The binder covers a patch of the target made mostly of loops, with a stretch of strand alongside, where acidic side chains lie among aromatic and aliphatic ones. The target is an Lcl C-terminal domain-containing protein from Gammaproteobacteria, and the binder is a 70-residue minibinder that meets it with two helices and their adjoining loops. All structures here are models, and all effects on binding are predicted from those models rather than measured.

Target sequence: MKTLSTMATLLALSLPVMAQECASDIMRTAPNLRYVYSTQGTVKDLHTGLTWMRCTFGKEWNAEQGRCTGQAQPLRWQAALQEVQAINHPGSRHRLHQFAGVKQWRMPNIKELSSLTEQACFAPAANETAFASGLVTEVGNYAAYLWSNTTRIEREEAWTWDAINGEIYAYSIHAHEMGLLLVADE

Starting binder: NETEKLRERIERRGRRLPLYVHKIKNDKERFEKVREVVGKMFKNDLDEIKERFGMDLDDLAEYLYNRFVK

In silico complex, binder last:
């Protein structure tokens, strides 16, 4: 009977993601108690007062599993801003329209993204409970770099936050597709 | 330039390596942990590092181990 071979093949498709690495002798800067967790797919950061979607754009919150599923959808910078406009448009049928009861979502600035950094850890350099499988650390996915609305206009670049290493880098808004993590002031 | 930016990235991350391995006394075990950590830190950079510096993961791990850990 060959059904066991088919099941083994399906199990091989669930290859593990990179495990977070943390140094034990560095004070945690984004501990679990910093966040208020929502079963609707958001976290409130008590340090900044900001509300974040737990999943990078393209991933979907799975309330039953308590984590993000699927794959992030990298976007060019301007396309990411257009996506935010589509999400917020009155009467929108976008799946993220008024997500979790929040009326307005936006692209973060670089200071807001950088504030997410857990300085003791990398892969990701953020709290894994708060962003439960929502930050990209999977193999070969550049959506680990998240766009901000902080620009270097004279160079046609926008700053990004590297969710793997907790570092910031500016990239051309014309040449790259990056991830989008949405934030709200409420 | 892009090569210099990549060199700076390699050095910056290399300086952090001791934080993750300093409690491992056995040299072979410590190097194996360095290789694992370097593989994670540079996952998105390995193709460019090979292109610009001729180093694969093993070369990079050995370079960083000898420079910042050993």
């Amino acid at each position: 009977m060959k059904t066991l071979s088919t099941m083994a093949t399906l199990l091989a498709l669930s290859l593990p993601v990179m495990a977070q690495e943390c140094a034990s002798d560095i004070m945690r800067t984004a501990p679990n108690l910093r966040y208020v967790y929502s079963t609707q797919g958001t976290v409130k950061d008590l340090h900044t007062g900001l509300t974040w979607m737990r999943c990078t754009f393209g991933k979907e919150w799975n309330a039953e599993q308590g984590r993000c599923t699927g794959q992030a959808q990298p976007l060019r910078w301007q396309a990411a801003l257009q996506e935010v406009q589509a999400i917020n448009h009155p009467g929108s049928r976008h799946r993220l329209h008024q997500f979790a009861g929040v009326k307005q979502w936006r692209m973060p600035n670089i200071k807001e993204l950088s504030s997410l950094t857990e300085q003791a850890c990398f892969a990701p350099a953020a709290n894994e409970t708060a962003f439960a499988s929502g930050l990209v650390t999977e193999v070969g996915n550049y959506a680990a770099y998240l766009w901000s609305n902080t620009t270097r206009i004279e160079r046609e670049e926008a700053w990004t936050w590297d969710a793997i290493n907790g570092e910031i880098y500016a990239y051309s808004i014309h040449a790259h597709e990056m991830g989008l993590l949405l934030v709200a002031d409420e | 330039n892009e090569t210099e930016k990549l060199r700076e990235r390699i050095e910056r991350r290399g300086r952090r390596l001791p934080l993750y391995v300093h409690k491992i006394k056995n040299d072979k075990e410590r190097f194996e942990k360095v290789r694992e950590v370097v593989g994670k830190m540079f996952k998105n950079d390995l193709d460019e590092i090979k292109e610009r510096f001729g180093m694969d993961l093993d070369d990079l791990a050995e370079y960083l181990y000898n420079r910042f850990v050993k």

Each round mutates the incumbent, the best design so far, and is judged against it.

Round 1 tests R13K in helix 1, where the binder's arginine forms salt bridges with target D162 and E167 and rests against target N165. The mutation is expected to hurt badly, and the variant cannot be placed on the target with confidence. Lysine keeps the charge, so the likely loss is the broad guanidinium group, which can engage neighbouring carboxylates together.

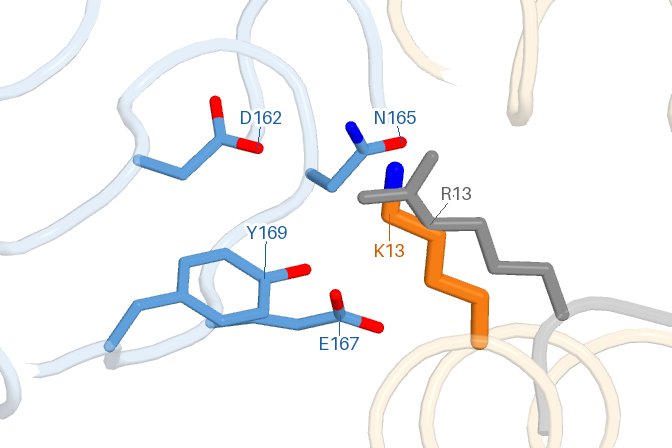
R13K, with the old side chain in gray, the new one in orange, and target D162, N165, E167 and Y169 in blue. The close-ups each come from a single predicted structure, whose polar contacts are dashed; the text follows the consensus of the predictions, so the two can differ.

Round 2 makes K5E, reversing a helix 1 charge that sits near the similarly charged target R155. It is predicted to be harmless but no improvement, so the incumbent stays. The glutamate finds no consistent partner, which suggests that the position is too peripheral for its charge to matter much.

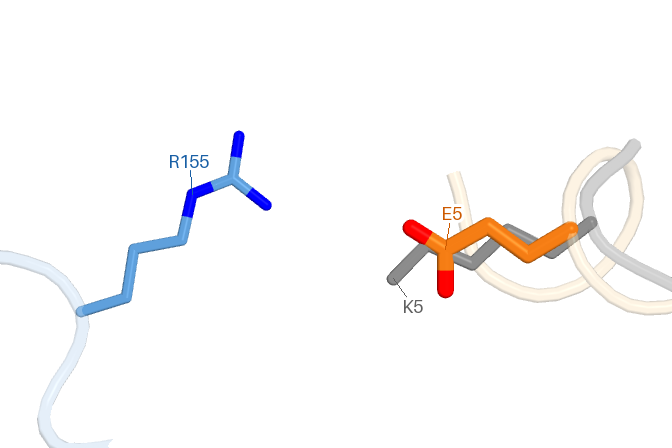
K5E beside target R155.

Round 3 moves to helix 2 with K40Y. The lysine lies against target M18, E21 and F122, hydrogen-bonds to the backbone of target A19, and forms a salt bridge with E21. The calculation strongly disfavors the mutation and yields no reliable pose. Tyrosine probably cannot stand in for a flexible chain that offers both a nonpolar stem and a charged tip.

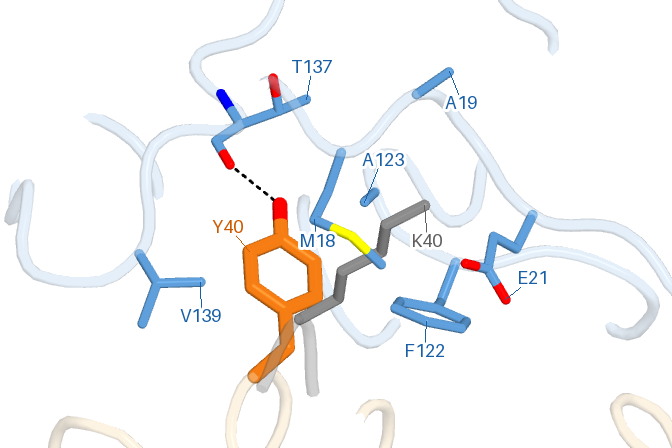
K40Y among target M18, A19, E21 and F122.

Round 4 tries E36Y, replacing a helix 2 glutamate close to another acid, target E21. The calculation is indifferent, and the mutation is not kept. The tyrosine leans on target E21, but trading an apparent repulsion for this contact seems to be worth little.

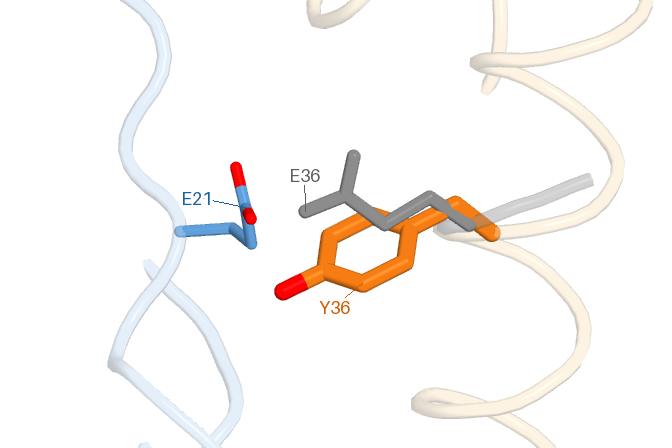
E36Y beside target E21.

In round 5, L19G removes a helix 1 side chain that touches target I26. This is predicted to be harmful, and the binder's placement becomes uncertain. Glycine gives up a hydrophobic contact and also tends to loosen helices, so either effect could be responsible.

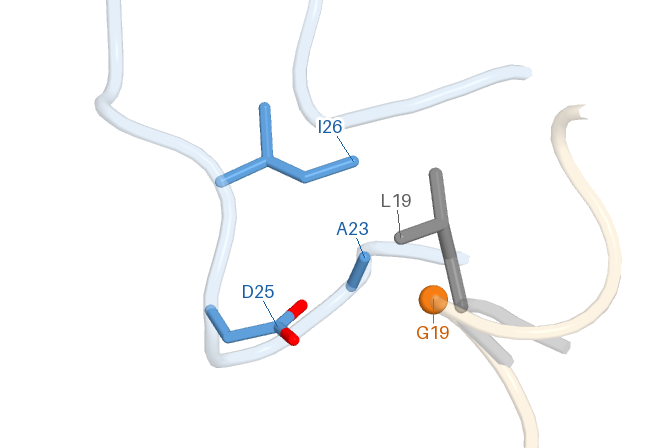
L19G near target A23, D25 and I26.

Round 6 tests R13H, again replacing the arginine that reaches target D162, N165 and E167. The mutation is strongly disfavored by the calculation, with no dependable binding arrangement. Histidine is shorter and mostly neutral, so, like lysine, it presumably cannot reproduce the way arginine spans the acids.

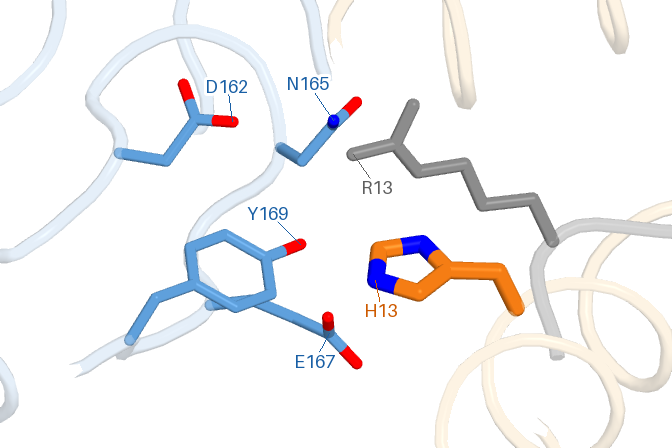
R13H with target D162, N165, E167 and Y169.

Round 7 makes K33R in helix 2, where the lysine forms a salt bridge with target E21. It is expected neither to help nor to hurt, and the incumbent keeps its lysine. Arginine makes the same bridge, suggesting that either positive side chain serves here.

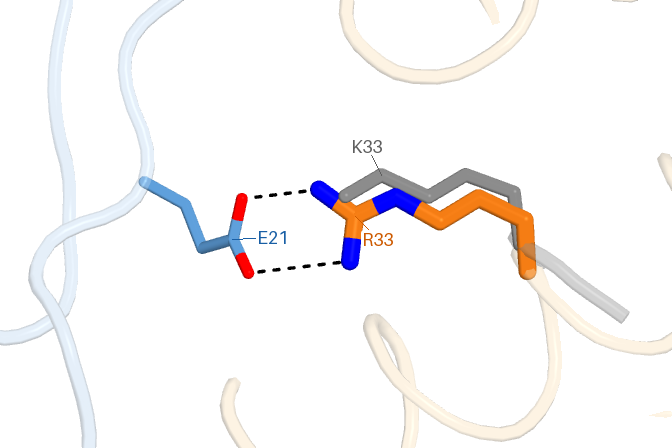
K33R beside target E21.

Round 8 tries R9I in helix 1. This arginine lies against target Y169 and hydrogen-bonds to target Y171. The mutation is expected to hurt, and the model settles on no trustworthy pose. Isoleucine has no side-chain hydrogen-bond donor and less reach, which may leave it poorly matched to these tyrosines.

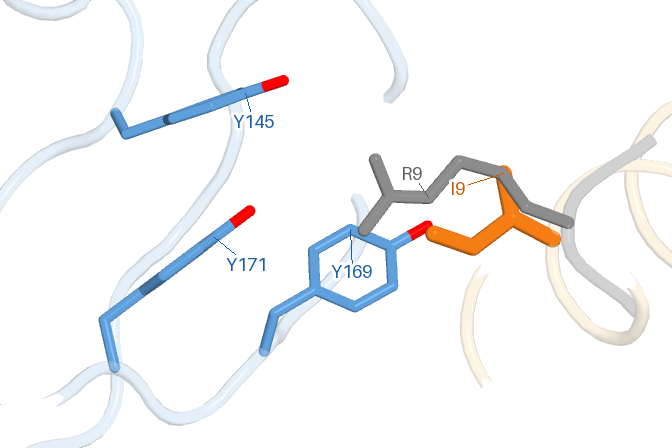
R9I with target Y145, Y169 and Y171.

Round 9 puts R9D at the same site, facing target Y169 and Y171. The calculation disfavors this too, again without a clear placement. Aspartate is polar but short and negative, so polarity alone does not appear to replace arginine's length and donor groups.

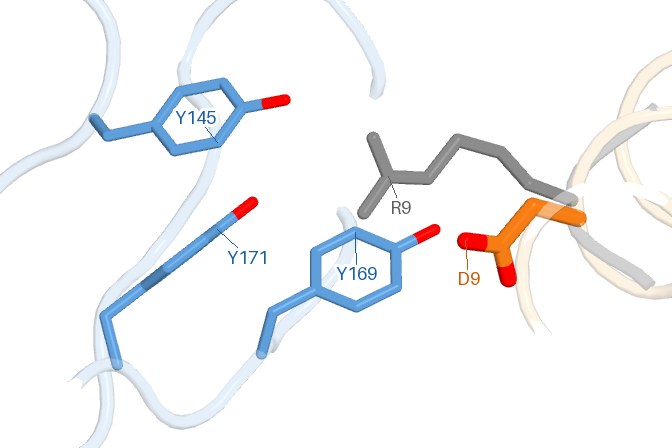
R9D, laid onto the earlier design's pose, with target Y145, Y169 and Y171.

Round 10 tests V37L, at a helix 2 valine that touches target F122. The mutation is predicted to be helpful, and the variant becomes the incumbent. Leucine keeps target F122 and also reaches target E21. Elsewhere, binder Y20 gains contact with target E21, binder K40 with target A123, and binder K43 with target E138. The longer side chain plausibly fills the space better and lets its neighbours settle closer, and leucine's greater preference for helices may contribute.

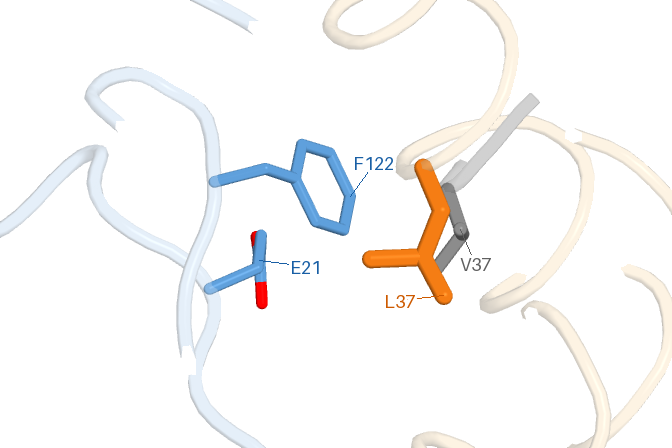
V37L with target E21 and F122.

Round 11 makes K43V in the loop after helix 2. In the incumbent, this lysine runs along target T137, E138 and V139. The calculation favors the mutation, which is carried forward with V37L. Valine sits against target M18 and V139, while binder K40 loses its contact with target A123. A compact nonpolar group probably suits the methionine and valine better than a charged one, especially as the lysine makes no salt bridge here.

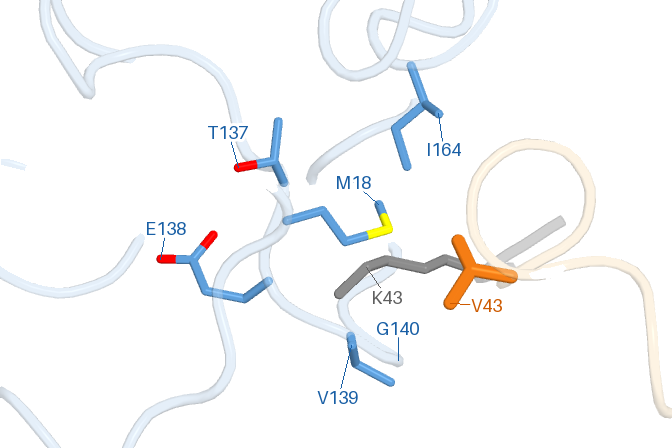
K43V among target M18, T137, E138 and V139.

Round 12 applies R13H to this updated incumbent, whose arginine still pairs with target D162 and E167 and touches target N165. It is predicted to be harmful and is dropped. This time the model does place the histidine, which contacts target N165 and E167 and hydrogen-bonds to the latter. The salt bridges are gone, and a neutral hydrogen bond is apparently a poor substitute.

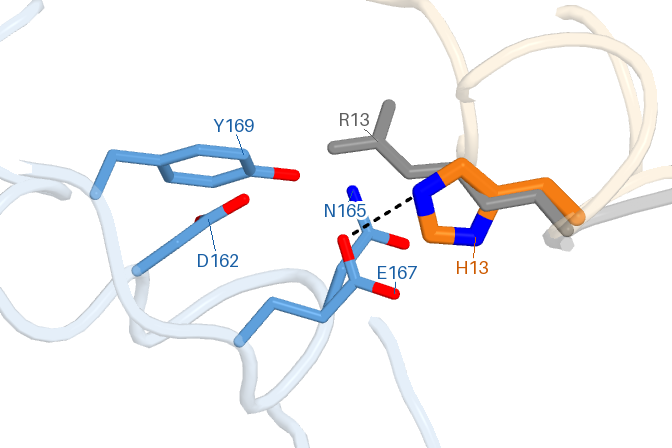
R13H in the V37L+K43V background, with target D162, N165, E167 and Y169.

Round 13 tries N44L, at a binder loop residue that rests against target Y142 and Y145. The mutation is expected to help and joins the incumbent. Leucine keeps those tyrosines, adds target G140 and I164, and makes a backbone hydrogen bond to target Y142. Binder K40 also regains target A123. The likely reason is that this aromatic and aliphatic patch accommodates a hydrocarbon better than an amide, which is costly to strip of water.

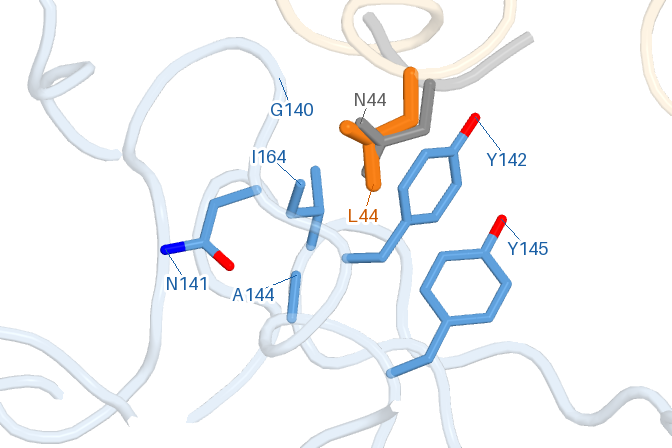
N44L among target G140, Y142, Y145 and I164.

Round 14 tests R13H on V37L+K43V+N44L, where the arginine retains its contacts with target D162, N165 and E167. The calculation disfavors it, and arginine stays. Histidine again touches target N165 and hydrogen-bonds to target E167 without any salt bridge. In addition, binder R9 loses its hydrogen bonds to target Y169 and Y171, and binder K40 slips off target F122. This hints that R13 helps set the position of the wider interface.

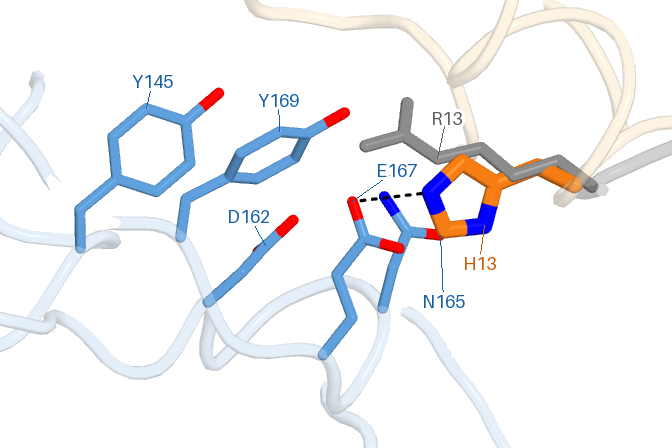
R13H in the V37L+K43V+N44L background, with target Y145, D162, N165, E167 and Y169.

Round 15 makes R9L, replacing an arginine that now hydrogen-bonds to target Y169 and Y171 while lying against Y169. The mutation is expected to hurt and is not kept. Leucine preserves the contact with target Y169 but loses the hydrogen bonds, and binder K40 parts from target F122. Taken with the isoleucine and aspartate results, this suggests that the site needs a long side chain that can donate hydrogen bonds.

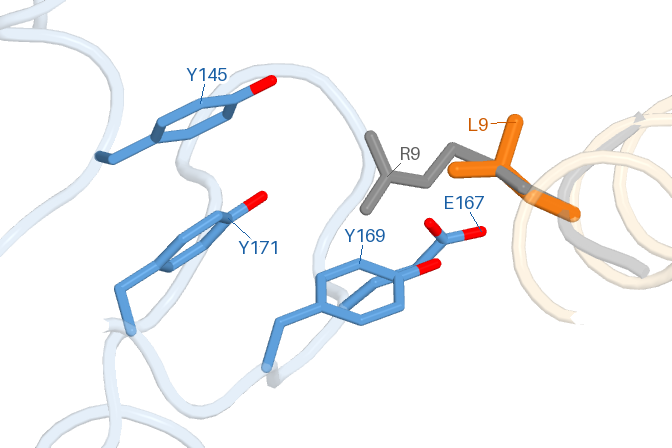
R9L with target Y145, E167, Y169 and Y171.

The best design overall is V37L+K43V+N44L. The calculation favors it over the start by a large margin, and its interface is modelled with confidence.

Final binder: NETEKLRERIERRGRRLPLYVHKIKNDKERFEKVRELVGKMFVLDLDEIKERFGMDLDDLAEYLYNRFVK

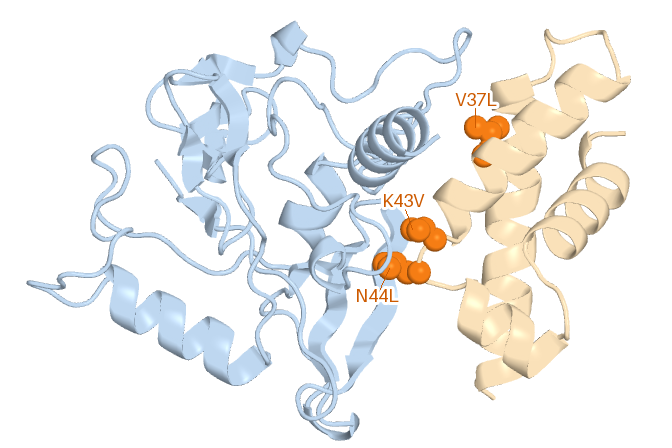
The final complex, with the target in pale blue, the binder in pale orange, and the side chains changed by V37L+K43V+N44L as orange spheres.

For this target, the predictions favor a binder that combines specific polar contacts with close nonpolar packing. On helix 1, they favor arginine at position 13, facing target D162 and E167, and arginine at position 9, facing target Y169 and Y171. Leucine is preferred to glycine at position 19, against target I26. Binder R12, Y20 and M41 also make contacts in the model, but no round tests them.

Around target F122, the predictions favor leucine at binder position 37 and lysine at position 40, whose tip pairs with target E21. In the following loop they favor hydrophobic side chains: valine at 43 against target M18 and V139, and leucine at 44 against target Y142, Y145 and I164. Binder positions 5, 33 and 36 tolerate the mutations tried, with no predicted gain. The changes to avoid are replacing binder R9 or R13, even with a charge-preserving lysine at 13, putting a bulky ring such as tyrosine in place of K40, and removing the side chain of L19.